The target is a C2 domain-containing protein from Caryophyllales.

Target sequence: MHPQYSQQRMLEINVISAEDLRINGRPIKNNAIAHVRLNNDTEVASTRVDKNGGSYPLWNDKIDLKFPCNAKEIIVQVCCDNNLIGQTIIPAKDIIEDYIPSSYLHLLSYRLRDRQSRRNGIINLSIRVRDC

Starting minibinder sequence: MSDLLDLTDEELIRRFEIAASVIREEVGDPDVAIAFTAVEEGNKVKIYAKTPSGSLDATLKIKSEDGKIPWPFPADLLN

Structure prediction before any mutation:
């Protein structure tokens, strides 16, 4: 770790949509929300609550997070009415393997899983890494 | 010839969602992680499929052996 490395990177994350969200085996009715954080940071950014998409929410919400060089994972959690529906973990190496200029756009579609690692939906997002 | 001028992030996202659905169906594994990287090169946008860390199967690897998936996706994949 380079404590004097002053270059700060930002993640511009578009939380696009989710698919096939369920609670107790049934499609959720509405009120899906996504929360995004880095595993070594208390900073959490959230989408608006989706009121129209039911079990297929569409947010298209842009979220900005600081992306320090020691971040290992991006955690995305999807909730409905304060109940966790599912989460996924995006390894930082999936978006910063070497060096990624700001002209790159990563497009990700990942499986959401509940606390028991059972499938519950899909999360779709994009990530752009910005140098400050 | 100027079709790349219409490729906003929103359009790339829309096309990606269609492609991801098709790829999951073709691979036959609903759990496959799908990751593309869109790169602007001059007046073109190229899409590179990546192997997510430890998750890519052999079928997706074959389709991306030159680092590209056909773009725009064939019209029959949009239906």
């Amino acid at each position: 770790m380079h404590p004097q490395y002053s270059q700060q990177r930002m993640l511009e994350i578009n939380v696009i949509s989710a698919e096939d969200l369920r609670i107790n085996g049934r499609p959720i009715k509405n009120n899906a929300i996504a929360h995004v954080r880095l595993n070594n940071d208390t900073e959490v950014a959230s989408t608006r609550v989706d009121k129209n998409g039911g079990s297929y929410p569409l947010w298209n919400d842009k979220i900005d997070l600081k992306f320090p060089c020691n971040a290992k994972e991006i955690i995305v959690q999807v909730c409905c009415d304060n109940n966790l529906i599912g989460q996924t973990i995006i390894p930082a190496k999936d978006i910063i393997e070497d060096y990624i200029p700001s002209s790159y756009l990563h497009l990700l579609s990942y499986r959401l899983r509940d606390r028991q690692s059972r499938r519950n939906g899909i999360i779709n997002l994009s990530i752009r890494v910005r140098d400050c | 010839m100027s079709d790349l001028l219409d490729l906003t992030d929103e359009e790339l996202i829309r096309r990606f969602e269609i492609a991801a659905s098709v790829i999951r169906e073709e691979v036959g594994d609903p759990d496959v992680a799908i990751a593309f990287t869109a790169v602007e090169e001059g007046n073109k946008v190229k899409i590179y499929a990546k192997t997510p860390s430890g998750s890519l199967d052999a079928t997706l690897k074959i389709k991306s052996e030159d680092g590209k998936i056909p773009w725009p996706f064939p019209a029959d994949l949009l239906n």

All structures and binding effects described here were computed, not measured.

The first mutant, D9E/A35Q/T37I, was predicted to be favorable for binding. In the binder's first helix, D9 had touched target L105 and paired with R128, whereas the longer E9 formed a salt bridge with target K62. On the binder's first strand, A35 had only grazed the target, but Q35 reached the backbone of target D94 with a hydrogen bond and lay against L108. I37 gave up threonine's hydrogen bond to target H106 while staying against that residue and Y104. Fuller side chains along the strand may have improved the fit, though no mutation could be credited individually. This mutant became the incumbent, the best design so far and the base for the next mutations.

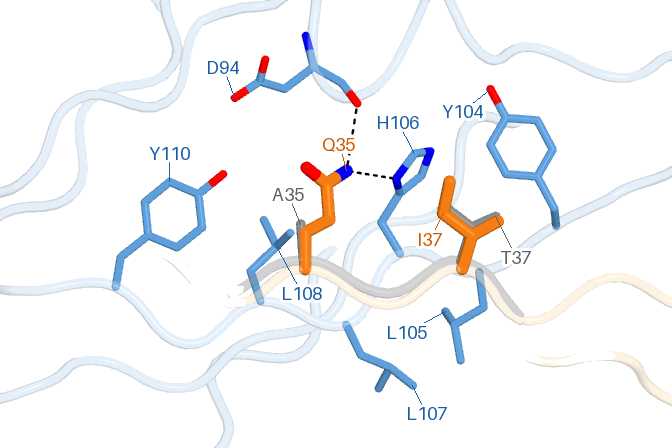
T37I and A35Q near target D94, Y104, H106 and L108, with old side chains in gray, new ones in orange and target residues in blue. Each close-up shows one of several predicted models, with close polar atoms joined by dashes; the text follows the consensus of the predictions, so the two can differ.

The E17L mutant showed improved predicted binding. This position in the first helix traded a hydrogen bond to target S17 for packing against target N124. Exposed hydrogen bonds compete with water and often contribute little, so covering surface with leucine was plausibly the better bargain. L17 was carried forward.

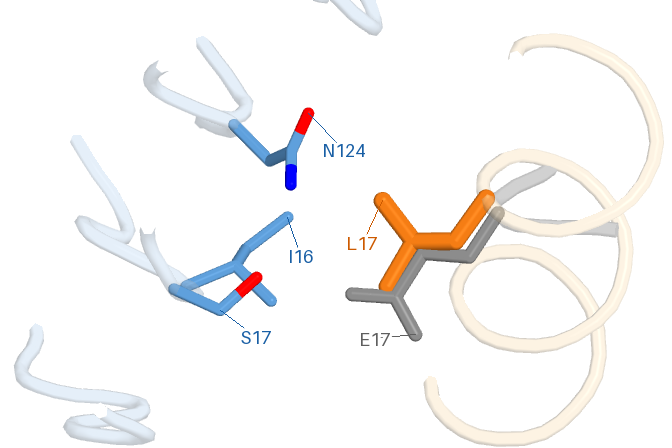
E17L with target I16, S17 and N124.

With the incumbent as the baseline, F16V sharply lowered predicted affinity. From the first helix, the phenylalanine had lain across target L107, L108 and S109. With valine, the complex could not be modelled reliably, suggesting that a short, branched side chain could not replace the ring's broad contact.

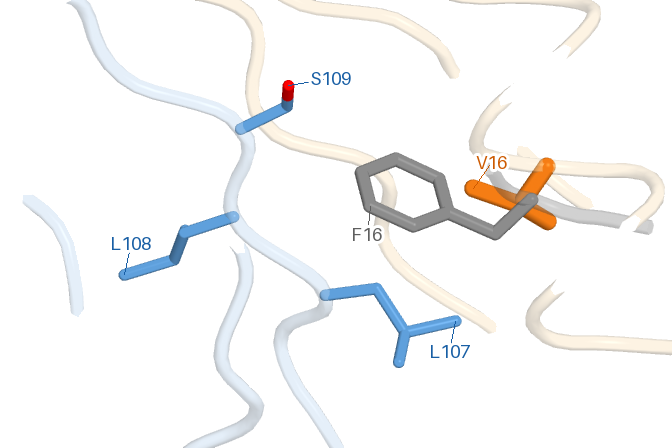
F16V with target L107, L108 and S109.

Given V39N, the binder was expected to surpass the incumbent. Both side chains, in the loop after the first strand, rested on target Y104, so the local contact did not explain the gain. Elsewhere, binder I37 reached target I100, E40 hydrogen-bonded to target S103, and K50 paired with target D94, while binder L12 and D31 lost some contacts. Asparagine may have let the loop settle differently. N39 was kept.

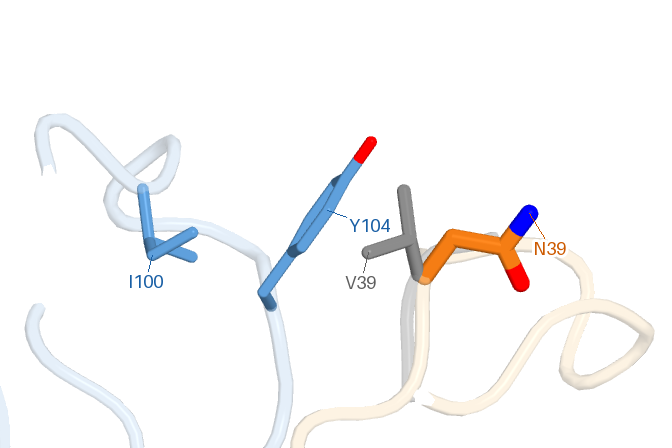
V39N with target I100 and Y104.

With P30S/I37T/E40D in place, the binder was predicted to bind far worse. S30, in the loop before the first strand, retained the backbone hydrogen bond to target R111 and hydrogen-bonded to R119, but neighboring binder D31 lost its salt bridge to that arginine. T37 recovered the hydrogen bond to target H106 at the expense of touching I100, and the shorter D40 no longer reached target S103. The new hydrogen bonds apparently did not offset the losses, which may have included proline's stiffening of the loop.

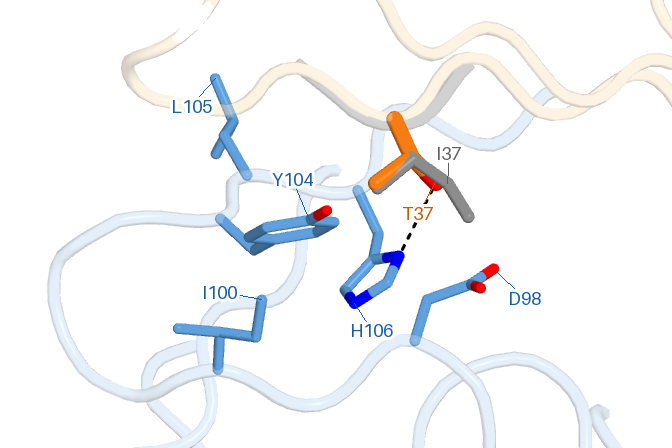
I37T with target I100, Y104 and H106.

A33E/N39V/K46T was a large loss for predicted binding. E33, on the first strand, still touched target Y110, V39 still touched target Y104, and position 46 on the second strand had no lasting target contact either way. However, binder E40 let go of target S103, and E9 lost a salt bridge it had by then formed with target R128. The change at E40 fitted the idea that N39 helped position this loop, although the other mutations could also have been responsible.

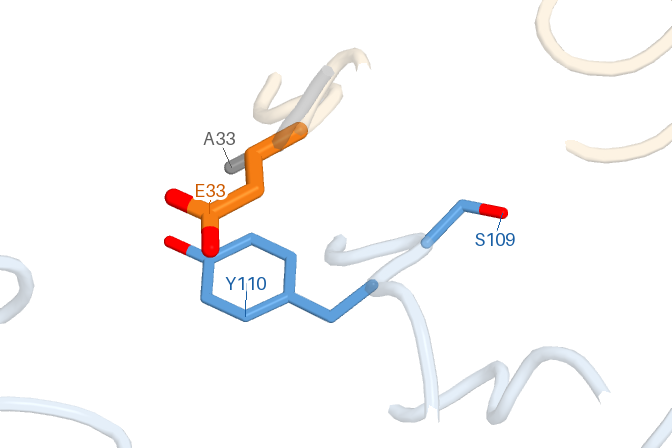
A33E with target S109 and Y110.

F16Y/R24E/D31A was predicted to be strongly unfavorable. In the incumbent, R24 of the first helix hydrogen-bonded to both the backbone and side chain of target S109 and leaned on I122, while binder D31 formed salt bridges with target R113 and R119. The mutant reversed the charge at 24, removed it at 31 and added a hydroxyl to the ring at 16. No dependable binding arrangement emerged, and the damage could not be apportioned.

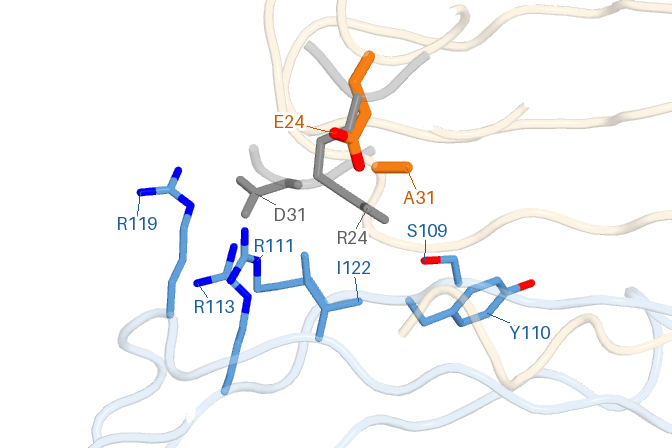
R24E and D31A, laid onto the earlier design's pose, with target S109, R111, R113, R119 and I122.

The E9D/D31N mutant showed greatly reduced predicted binding. The shorter D9 lost contact with target L105 and R128, the neutral N31 lost the salt bridges to target R113 and R119, and the binder docked differently. Asparagine resembles aspartate in shape, so charge may have mattered at 31 and reach at 9, but the two effects were not separated.

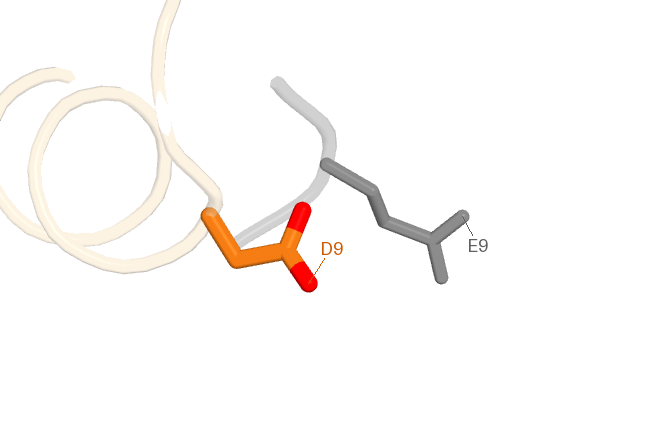
E9D, with the old binder laid onto the new pose and no target residue close enough to draw.

Relative to the incumbent, F16Y alone lowered predicted affinity. Tyrosine stayed against target L107 but lost phenylalanine's contacts with L108 and S109. Its hydroxyl may have been hard to accommodate there, displacing the ring. The penalty was milder than with valine, consistent with a site that preferred a large side chain without a polar tip.

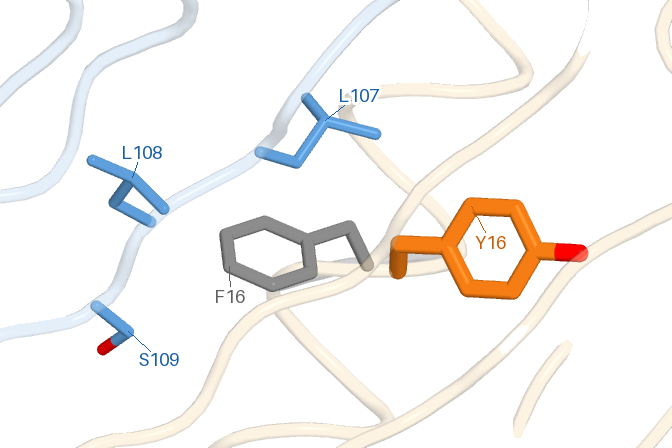
F16Y with target L107, L108 and S109.

Given R24G, the binder was expected to fall far short of the incumbent. Glycine removed the side chain that had hydrogen-bonded to target S109 and covered I122, and the model found no convincing complex. Glycine also tends to destabilize helices, so this mutant alone could not distinguish lost contacts from a weakened fold.

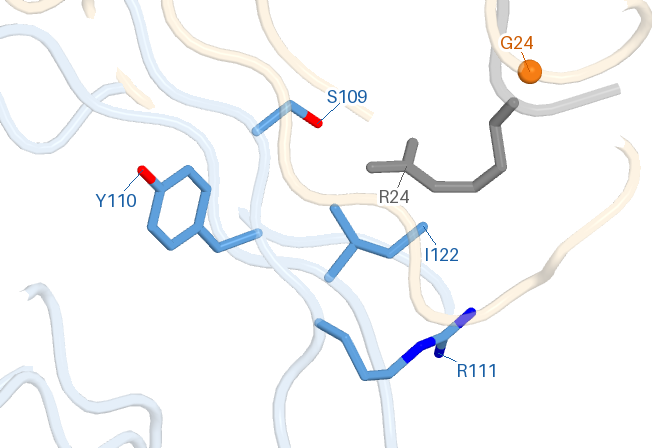
R24G, laid onto the earlier design's pose, with target S109, R111 and I122.

With A20L in place, predicted binding was much worse. A20, in the first helix between F16 and R24, had only brushed target S109, and with leucine the binder could not be placed with confidence. The sparse contact of alanine probably marked a tight space with no room for a larger side chain.

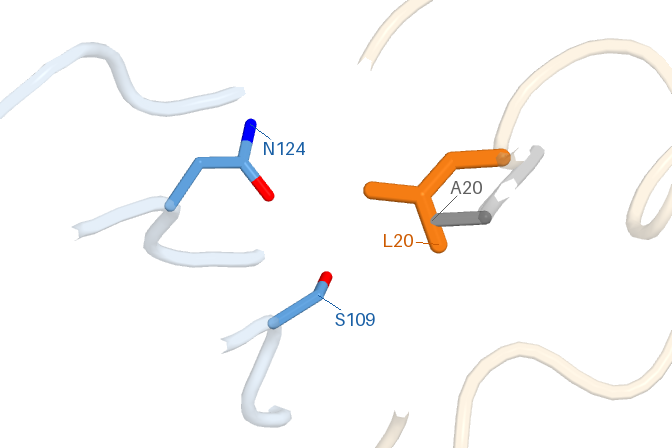
A20L with target S109 and N124.

I13V/A38R/E40K was a predicted loss for binding. V13, in the first helix, preserved the contact with target I16. R38, however, lost the backbone hydrogen bond between the first strand and target L105 and merely skimmed Y104, while K40 left target S103. At the strand's other end, binder D29 gained salt bridges to target R111 and R119 as P30 and D31 lost contacts there. Loosened strand pairing was a plausible cause.

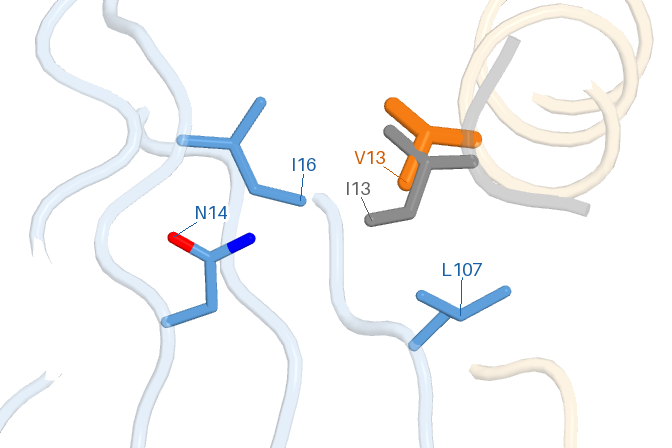
I13V with target N14, I16 and L107.

R24L was predicted to be highly unfavorable. Leucine made no persistent target contact, and the binder adopted another pose. Because leucine suits helices well, this result suggested that arginine's reach and its hydrogen bonds to target S109 mattered in themselves, even though its positive charge sat near that of target R111.

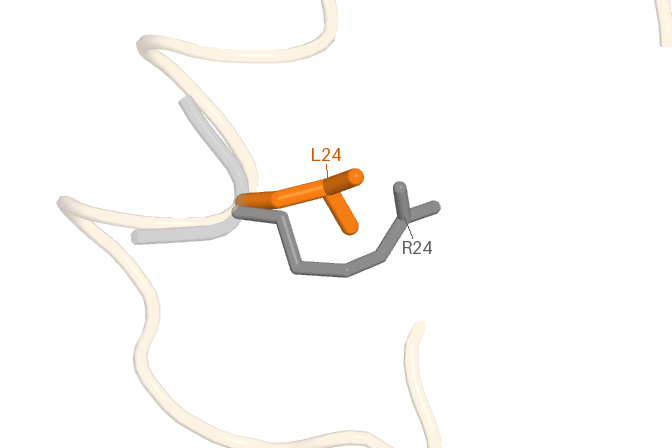
R24L, with the old binder laid onto the new pose and no target residue close enough to draw.

The L4K/A33T mutant showed essentially unchanged predicted binding. Position 4, near the binder's N-terminus, stayed clear of the target, and T33 rested on target Y110 as alanine had. Threonine, small and well suited to strands, seemed to be tolerated without adding anything. The incumbent was retained.

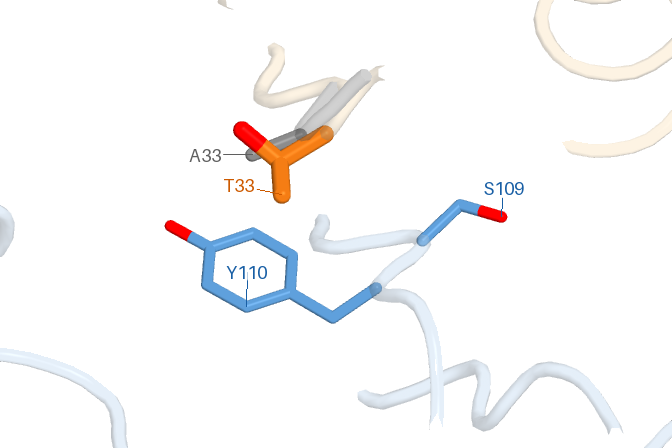
A33T with target S109 and Y110.

Against the incumbent, R24W/D31Y/A33F greatly lowered predicted affinity. W24 touched target Y110, R111 and I122 and still hydrogen-bonded to S109, but no longer to its backbone. F33 remained on target Y110, while Y31 gave up the salt bridges for glancing contact with target R111 and R113. Binder P30 also lost its hydrogen bond to target R111, and E9 its pairing with R128. Aromatic bulk appeared to be a poor substitute for these polar interactions.

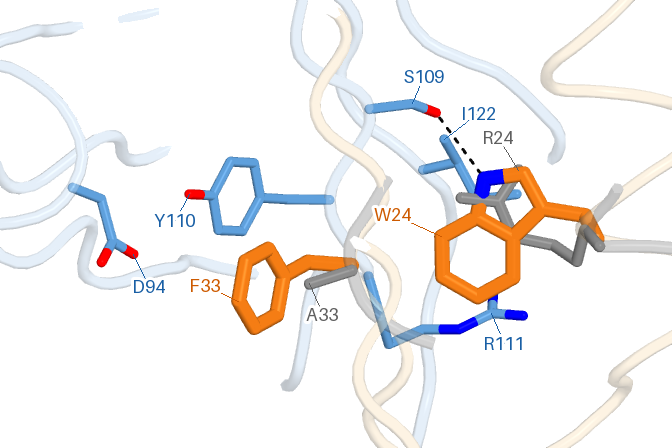
R24W and A33F with target S109, Y110, R111 and I122.

Given L5I/R15L, the binder was expected to outperform the incumbent. Neither position 5, in the N-terminal loop, nor position 15, in the first helix, made sustained target contact before or after. Binder R24 no longer sat close to the like charge of target R111, but that had also happened in the weaker F16Y mutant, so the contacts left the gain unexplained. Better internal packing or reduced positive charge may have helped. This mutant became the incumbent.

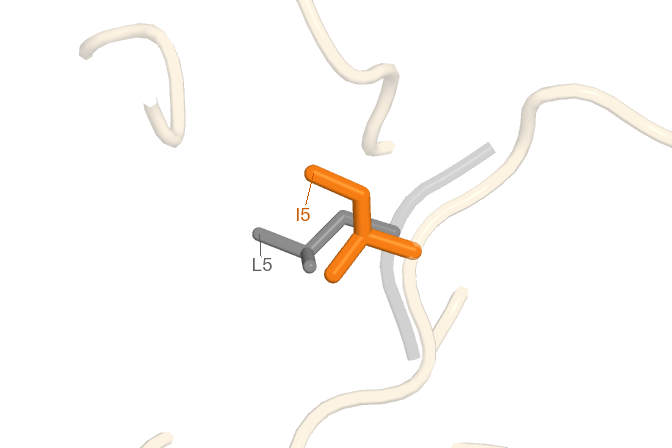
L5I, with no target residue close enough to draw.

With L12K/E40R in place, the binder was predicted to bind much more weakly. L12, in the first helix, had lightly touched target L105 and L107, and lysine brought a charge to that nonpolar spot while grazing only L107. R40 lost the hydrogen bond to target S103. Binder Q35 also lost a hydrogen bond to target H106, and N39 slipped off Y104. Either new positive charge could have disturbed the fit.

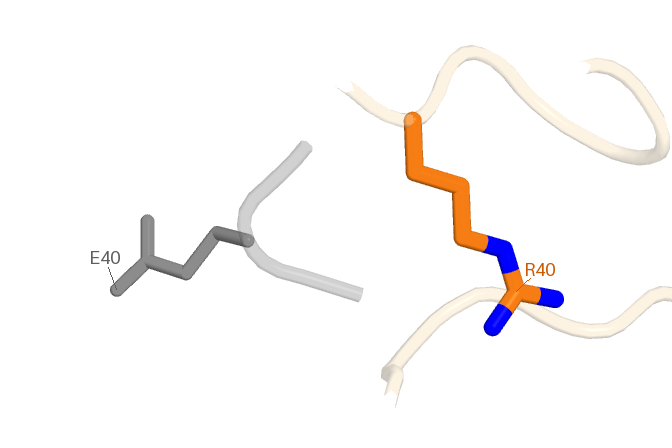
E40R, with the old binder laid onto the new pose and no target residue close enough to draw.

K50R was predicted to be about neutral for binding. On the second strand, arginine preserved lysine's salt bridge to target D94 and added a hydrogen bond to target Y110. The extra bond brought no evident benefit, suggesting that either basic residue served, and K50 stayed.

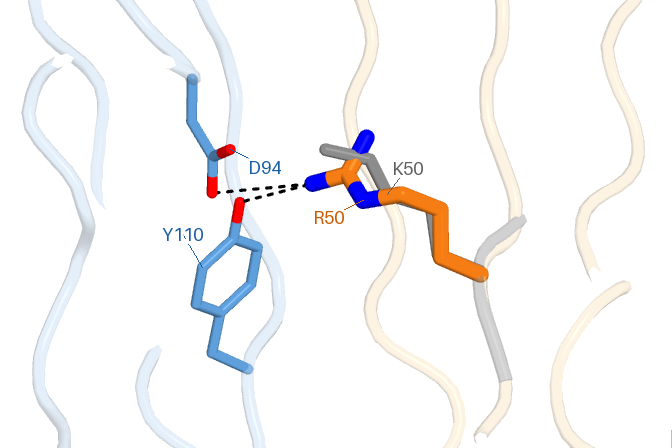
K50R with target D94 and Y110.

The best design overall carried L5I/D9E/R15L/E17L/A35Q/T37I/V39N. It was predicted to bind far better than the starting design, with a confidently modelled interface.

Final sequence: MSDLIDLTEEELIRLFLIAASVIREEVGDPDVAIQFIANEEGNKVKIYAKTPSGSLDATLKIKSEDGKIPWPFPADLLN

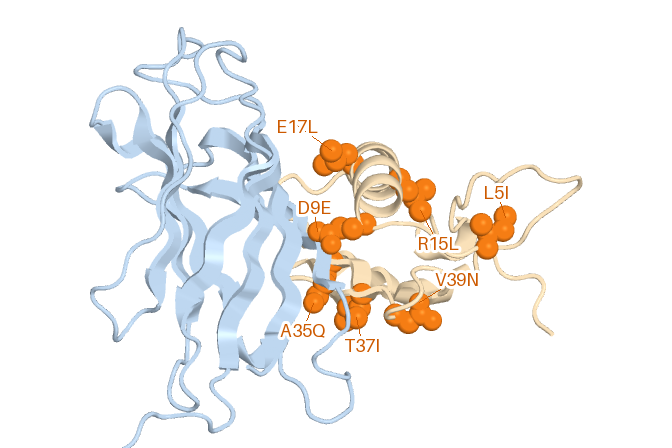
The final complex, with the target in pale blue, the binder in pale orange and side chains that differ from the start as orange spheres.

For this target, the predictions favor a binder strand whose backbone pairs with target S109, L107 and L105 through I34, F36 and A38, with a helix packed alongside. Single mutations gave the clearest guidance for that helix: phenylalanine at 16 over target L107 to S109, a small residue at 20, arginine at 24 to hydrogen-bond with target S109, and leucine at 17 against target N124. They also favor asparagine over valine at 39, and accept lysine or arginine at 50 opposite target D94.

Other preferences are less certain because they came from combined mutations. The predictions lean toward acidic residues at 9, facing target K62 and R128, and at 31, facing target R113 and R119, along with glutamate at 40 beside target S103. Along the strand they favor alanine or threonine at 33, glutamine at 35 and isoleucine at 37, and away from the interface the I5/L15 pair. They argue against shrinking or hydroxylating F16, crowding position 20 or replacing R24 and, more tentatively, against neutralizing D31 or placing positive charge at 12, 38 or 40.